# Mutating a minibinder against thermonuclease

The target is thermonuclease from Lactobacillales: MKLKQLWFIMLAFFCVGCQVQTSTPIQNQEQVTLKRVVDGDTVIFNIDGKETKVRVLLVDTPESVKPDTPIYPFGKEASERTKELLKKAKIISLEYEETGKKEDKYDRALAYVFVDGKLLEEILVEEGLARVAFYKGQEKYLSLLKTKQEAAKKKKIGIWSIEGYVTERGYVLDTK

The starting minibinder: NDYDEYKRAYNAAQAATQALYAAGRDDDDSDEDARKSTRRQAYRNFRQSYRQYLQAYKKYFRQ

Modelled complex:
């Protein structure tokens, strides 16, 4: 056997090893690119060449785009933060909940959003820009998000700094 | 006019919201009492500005 042949075999094993590390799919996730941010919890992505509206799972940001209503505090901040995170991300991926609906009644895909490996929902909840909402109790990241929400509530950051603003039914403008 | 009042109140309310957001994120542990005082002042300014905004909103839109 020539020494050059052994060298090529060793290089092939290194390439296979790297390929195995990178070729193993992340469970129930897919890489996407940003098309447009609609608001803090609603984003349009390019997925396999198709524009898809995605509703970010388990969070609810204050309204920022509804006509004929007054502005909701932190709605703009949430929308701009989501846009900033997605524009700066090198890798954006979606993760789908394994059980439950893949779309809502408005034909929006339901997904968790990761920006460079960090959960977008976690960032928004930590910063007081979203409440945890629309859950049944078995969702993969629900416990994490509830923990982050309790911390934000205790520190009275963002939406939690306004007395009576966040309720179980959503955001309520106090007229008093 | 009512539109100019509404627009000024809109901008003031947005600025006060940003200040309230920033005050909640200030994590300087060197003076907790100063942090609490800053948050209370930002909240008072927000309440005043947002109340003026809602009033101007109603006046401009006749609600």
């Amino acid at each position: 056997m020539k020494l050059k042949q052994l060298w090529f075999i060793m290089l092939a094993f290194f390439c296979v090893g790297c390929q195995v590390q990178t070729s193993t799919p992340i469970q129930n996730q897919e890489q996407v690119t940003l098309k447009r941010v609609v608001d803090g919890d609603t984003v349009i992505f390019n997925i396999d060449g198709k524009e898809t509206k995605v509703r970010v799972l388990l969070v609810d940001t204050p309204e920022s785009v509804k006509p004929d209503t007054p502005i909701y505090p932190f709605g703009k901040e949430a929308s701009e933060r989501t846009k900033e995170l997605l524009k700066k991300a090198k890798i954006i991926s979606l993760e789908y909940e394994e059980t439950g609906k893949k779309e809502d009644k408005y034909d929006r895909a339901l997904a968790y959003v990761f920006v460079d490996g960090k959960l977008l929902e976690e960032i928004l909840v930590e910063e007081g820009l979203a409440r945890v909402a629309f859950y049944k109790g078995q969702e993969k990241y629900l416990s994490l998000l509830k923990t982050k929400q309790e911390a934000a509530k205790k520190k009275k950051i963002g939406i939690w700094s306004i007395e009576g603003y966040v309720t179980e039914r959503g955001y309520v403008l106090d007229t008093k | 006019n009512d539109y100019d009042e509404y627009k000024r109140a809109y901008n003031a309310a947005q600025a006060a919201t940003q200040a309230l957001y920033a005050a909640g994120r200030d994590d300087d542990d060197s003076d907790e009492d100063a942090r609490k005082s800053t948050r209370r002042q930002a909240y008072r300014n927000f309440r005043q500005s947002y109340r003026q905004y809602l009033q101007a909103y109603k006046k401009y839109f006749r609600q």

All structures and binding outcomes here are computational predictions, and none has been measured.

## 1. What does L20I do in the binder's first helix?

L20I is expected to hurt badly, so the starting design remains the current lead. The binder's L20 rests against target F74, whereas the isoleucine version cannot be placed reliably on the target. Isoleucine is just as hydrophobic but branches closer to the backbone, which suggests that shape matters here.

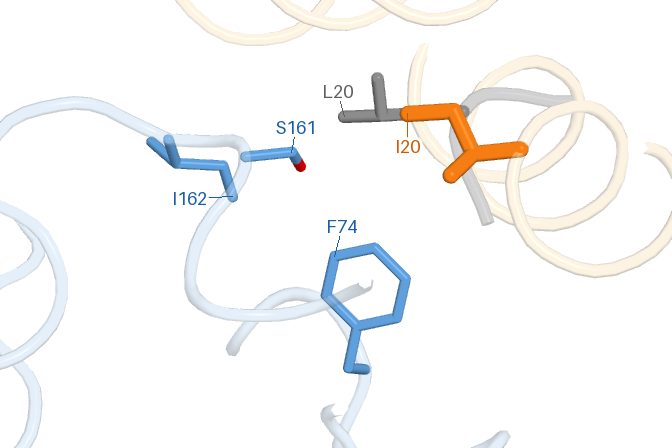
L20I near target F74, S161 and I162, with the old side chain in gray, the new one in orange and target residues in blue. In every panel, a dashed line is a polar contact in that particular model; a bond that most other predictions lack is treated as absent in the text.

## 2. How does L54E fare in the second helix?

L54E comes out far behind in the prediction and is dropped. The binder's leucine touches target P70, and with glutamate no dependable binding arrangement emerges. One possible cause is the negative charge introduced near target D174.

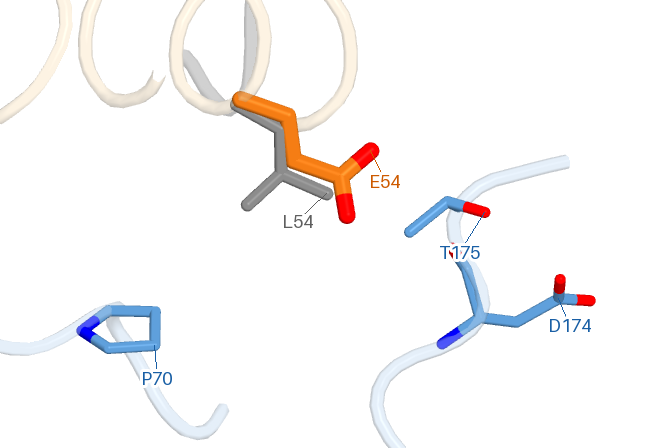
L54E beside target P70, D174 and T175.

## 3. What follows from T17I in the first helix?

With T17I the modelled interface improves, and this design becomes the current lead. Both threonine and isoleucine lie against target P73 and F74. Since the partners are unchanged, the gain probably comes from replacing a polar hydroxyl with more hydrocarbon, a better match for these two nonpolar rings.

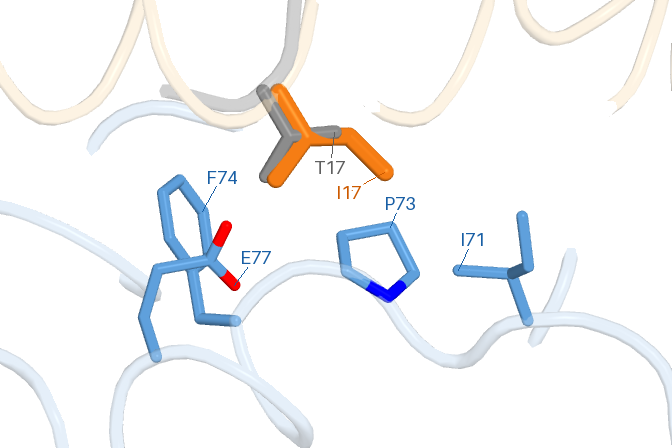
T17I among target I71, P73, F74 and E77.

## 4. What happens when L20Y introduces an aromatic ring?

L20Y falls behind the current lead in the prediction and is not kept. In the lead, binder L20 touches target F74 and I162. Tyrosine keeps F74 and hydrogen-bonds to target S161, but both it and binder Y43 lose contact with I162. The new bond apparently does not repay the lost hydrophobic packing.

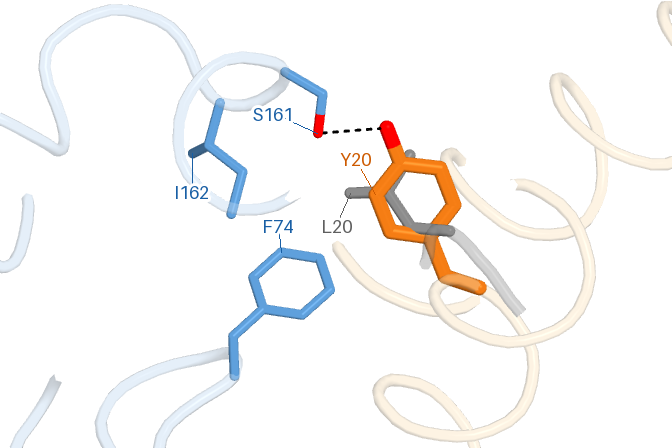
L20Y with target F74, S161 and I162.

## 5. What is the effect of Y50K in the second helix?

The modelled interface deteriorates sharply with Y50K, so tyrosine stays. Binder Y50 lies against target I71 and P73 and hydrogen-bonds to the I71 backbone. Lysine finds no lasting partner on the target. A flexible, charged chain seems a poor substitute for a ring that covers nonpolar surface while holding a hydroxyl in place.

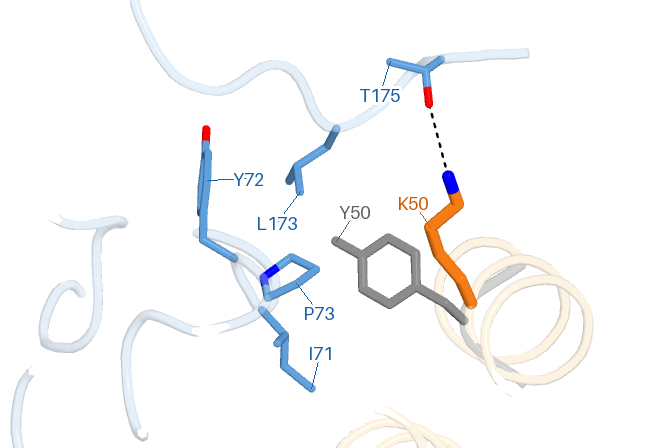
Y50K near target I71, Y72, P73, L173 and T175.

## 6. How does the neutral amide of L54Q compare?

L54Q leaves the prediction about level, and the current lead keeps its leucine. Glutamine trades the contact with target P70 for a hydrogen bond to the backbone of target L173. The position can evidently accept a polar residue, which points to charge as the likely trouble with the similarly shaped glutamate.

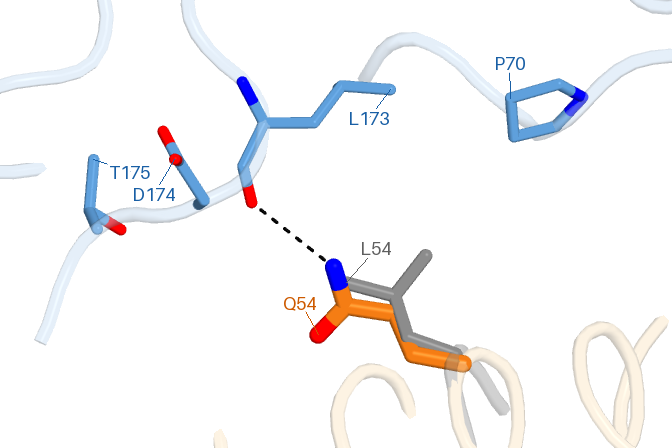
L54Q alongside target P70, L173, D174 and T175.

## 7. What does I17H change?

I17H is expected to hurt severely, and isoleucine is retained. Where binder I17 sits against target P73 and F74, histidine leaves the binder without a credible placement. Of the three residues tried here, the most hydrophobic does best, and histidine's polar ring may be mismatched in both chemistry and shape.

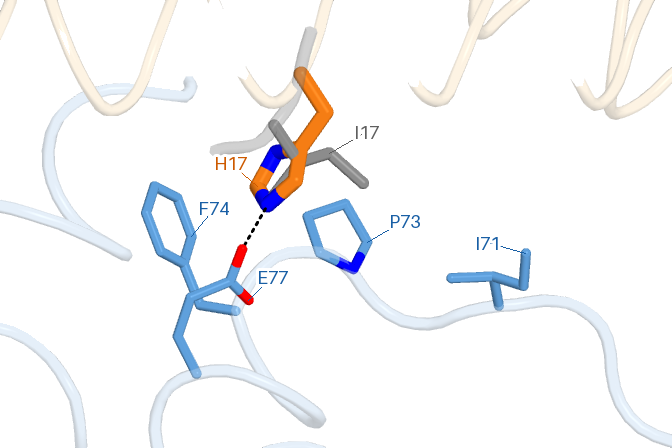
I17H with target I71, P73, F74 and E77.

## 8. What happens when R25L removes a charge from the first helix?

R25L comes out ahead in the prediction and joins T17I in the current lead. Binder R25 forms a salt bridge with target E127, but it also sits near the positive charge of target R81. Leucine simply rests against E127. Relief from that repulsion may outweigh the lost salt bridge, so a charged residue is best judged against all its neighbours.

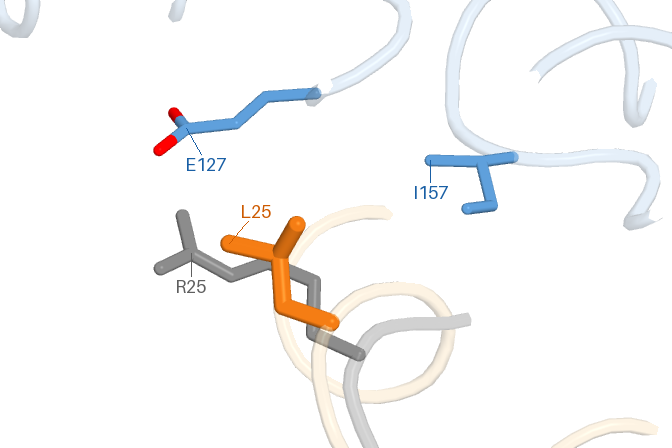
R25L beside target E127 and I157.

## 9. What does Y57F do in the second helix?

Y57F makes the modelled interface much worse and is discarded. Binder Y57 contacts target T69 and P70 and hydrogen-bonds to the backbone of target D68. With phenylalanine, the binder docks differently, and the ring meets target P73, I162, Y165 and L173 instead. Only a hydroxyl has been removed, so its bond probably helps set the binder's position.

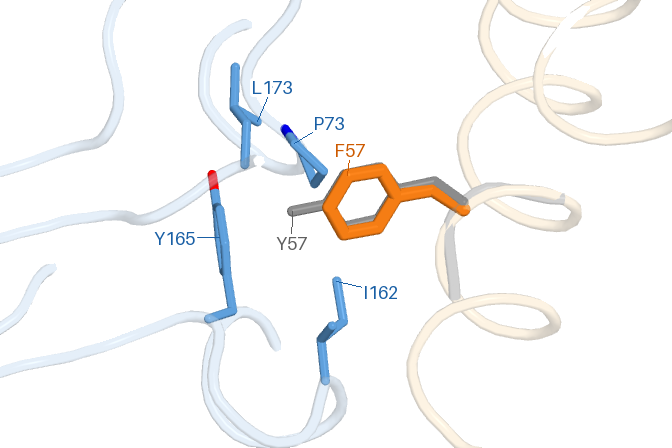
Y57F with the binders superimposed, near target P73, I162, Y165 and L173.

## 10. How does the larger ring of Y10W fare?

Y10W makes little difference to the prediction and is not adopted. Either ring on the first helix leans against target I71. Elsewhere, binder Q14 gains a contact with I71 and loses its hydrogen bond to target E77, while binder F61 reaches target D68. These shifts seem to yield no net benefit.

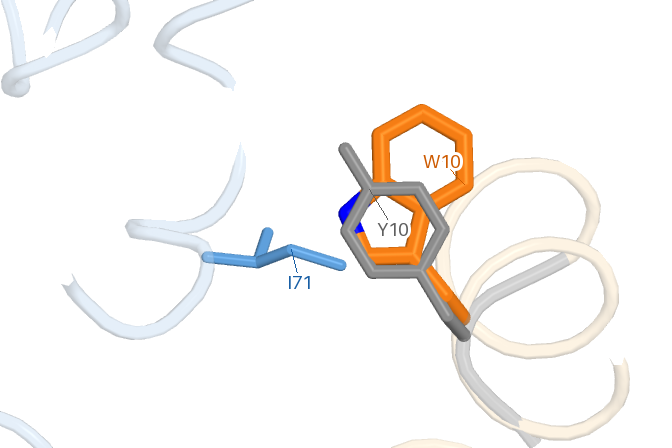
Y10W next to target I71.

## 11. What comes of shortening a side chain with L20A?

L20A lands far behind in the prediction, so leucine stays. Alanine no longer reaches target F74, and the binder shifts, with its Q14 leaving target K76 and E77 for I71. Together with the isoleucine and tyrosine results, this suggests that the site needs leucine's particular reach and shape.

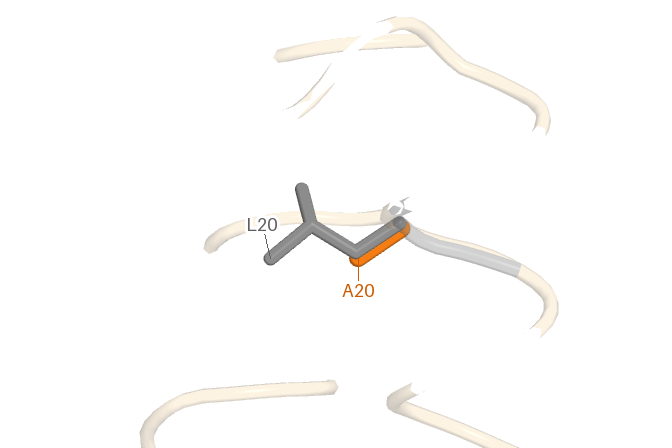
L20A with the binders superimposed and no target residue close enough to draw.

## 12. What does the negative charge of Q14E do?

Q14E is expected neither to help nor to hurt, and it is not carried forward. In the current lead, this first-helix glutamine touches target K76 and hydrogen-bonds to target E77. Glutamate replaces those contacts with a salt bridge to K76, plausibly an exchange of similar value.

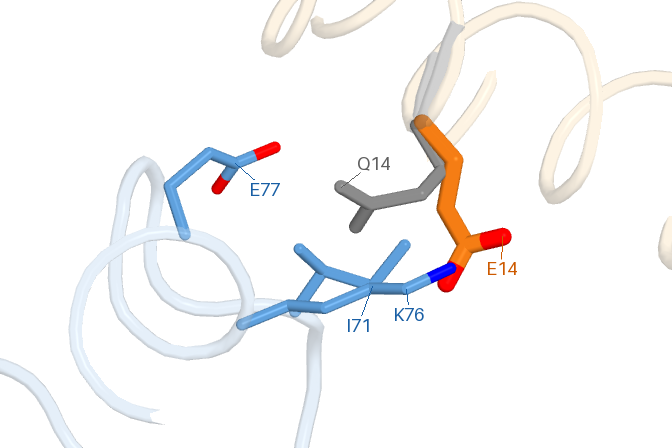
Q14E near target I71, K76 and E77.

## 13. How does the interface respond to Y53F?

The modelled interface deteriorates with Y53F, and the mutation is rejected. Phenylalanine on the second helix preserves the tyrosine's contacts with target P70 and I71, but it cannot hydrogen-bond to the I71 backbone. That missing bond is the likeliest cause, and a new contact between binder Y10 and target V65 does not make up the difference.

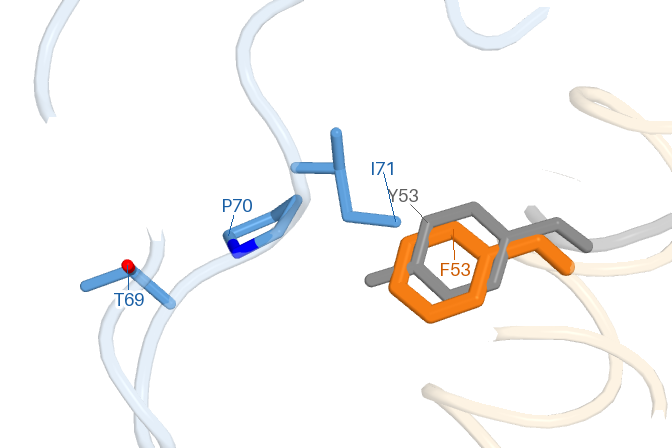
Y53F beside target T69, P70 and I71.

## 14. What is the result of R39Q in the second helix?

R39Q roughly ties with the current lead in the prediction, and arginine is kept. Both residues hydrogen-bond to the backbone of target K155, so the positive charge appears unnecessary. Binder L20 also picks up target I162, and binder L54 picks up target P70, without a clear benefit.

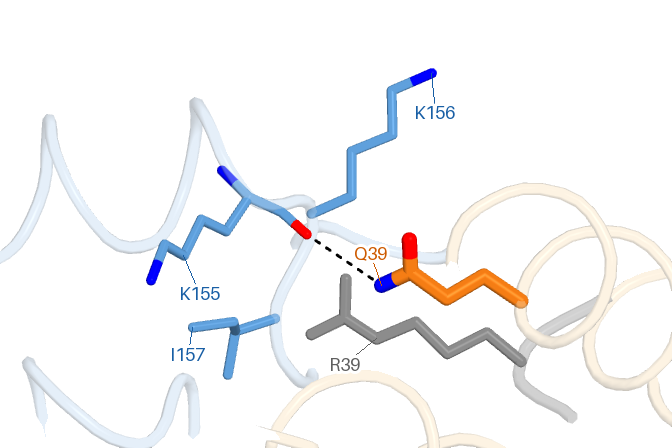
R39Q with target K155, K156 and I157.

## 15. What happens when Y21W enlarges a ring in the first helix?

Y21W is expected to help, and it enters the current lead alongside T17I and R25L. Binder Y21 lies against target F74, E77 and L129 and hydrogen-bonds to target E127. Tryptophan keeps that packing, extends it to E127 and hydrogen-bonds to the E127 backbone. Its broader ring probably covers the patch more fully while still offering a hydrogen-bond donor. Meanwhile, binder Q14 exchanges its bond to target E77 for contact with target I71.

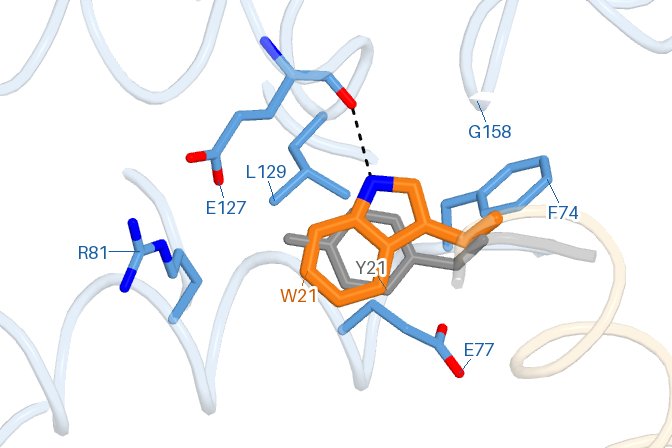
Y21W among target F74, E77, R81, E127, L129 and G158.

## 16. How does Y57F behave with W21 in the binder?

Y57F again comes out far behind in the prediction and is set aside. The bond to the target D68 backbone disappears and the binder shifts, moving the ring from target T69 and P70 to P73, I162 and L173. The gain on the first helix apparently cannot replace this anchor on the second.

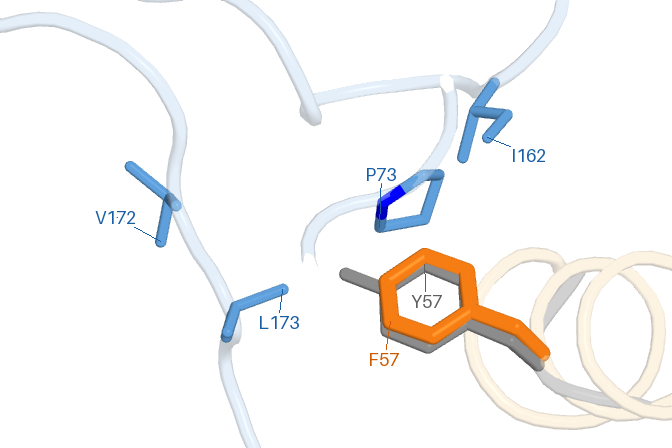
Y57F with the binders superimposed, near target P73, I162, V172 and L173.

## 17. What does Q48R do in the second helix?

With Q48R the prediction is essentially unchanged, and the current lead stands. Neither side chain keeps in contact with the target, which probably explains the indifference. Binder Q14 switches from target I71 back to a hydrogen bond with target E77, to no evident effect.

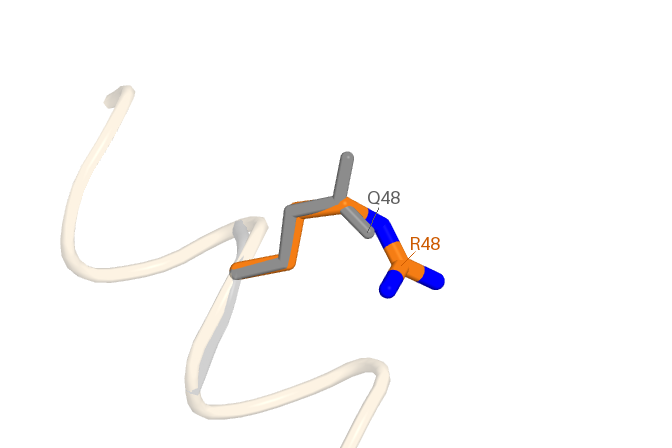
Q48R, with no target residue near enough to draw.

## 18. How does valine compare with tyrosine in Y50V?

Y50V is expected to hurt greatly and is not kept. Valine only grazes target L173, giving up tyrosine's contacts with target I71 and P73 and its bond to the I71 backbone. New contacts from binder L25 to target I157 and from binder L54 to target T175 do not compensate. As with lysine, packing and hydrogen bond vanish together, so their contributions cannot be separated.

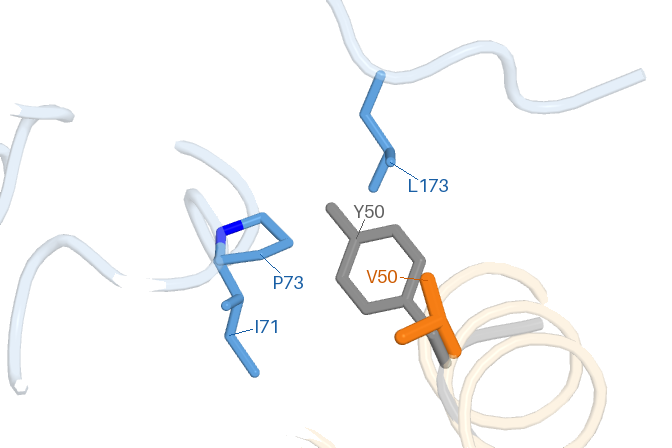
Y50V beside target I71, P73 and L173.

## Which design comes out best overall?

The best design carries T17I, R25L and Y21W. It is far ahead of the starting design in the prediction, and its interface is modelled with confidence.

Its sequence: NDYDEYKRAYNAAQAAIQALWAAGLDDDDSDEDARKSTRRQAYRNFRQSYRQYLQAYKKYFRQ

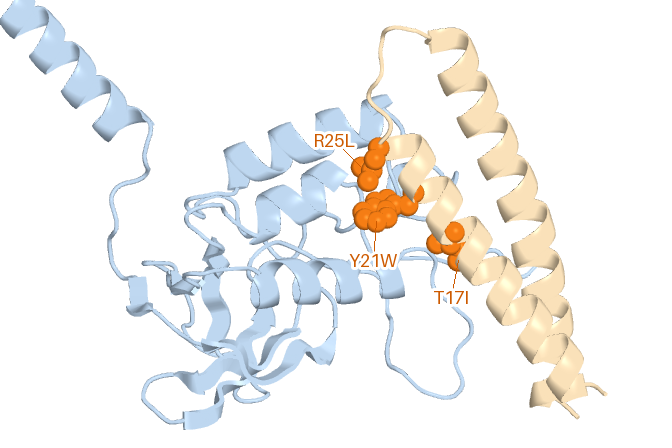
The whole final complex, with the target in pale blue, the binder in pale orange and the side chains from T17I, R25L and Y21W as orange spheres.

## What does this target want from a binder?

The predictions favor well-fitted hydrophobic side chains on the binder's first helix. These are isoleucine at 17 against target P73 and F74, leucine at 20 against F74, and tryptophan at 21 across target F74, E77, E127 and L129. At binder position 25, near target R81, leucine is preferred to arginine despite the loss of a salt bridge.

On the second helix, they favor tyrosines at 50, 53 and 57, which cover the target loop from D68 to P73 and hydrogen-bond to its backbone. The hydroxyl itself appears to matter at 53 and especially at 57. Binder Y43 and F46 add contacts with target I162, though neither is tested by mutation. Binder positions 10, 14, 39 and 48 accept the substitutions tried without predicted gain.

The binder changes to avoid, according to the predictions, are histidine at 17, isoleucine, tyrosine or alanine at 20, lysine or valine at 50, and phenylalanine at 53 or 57. Position 54 accepts leucine or neutral glutamine, but glutamate there is strongly disfavored.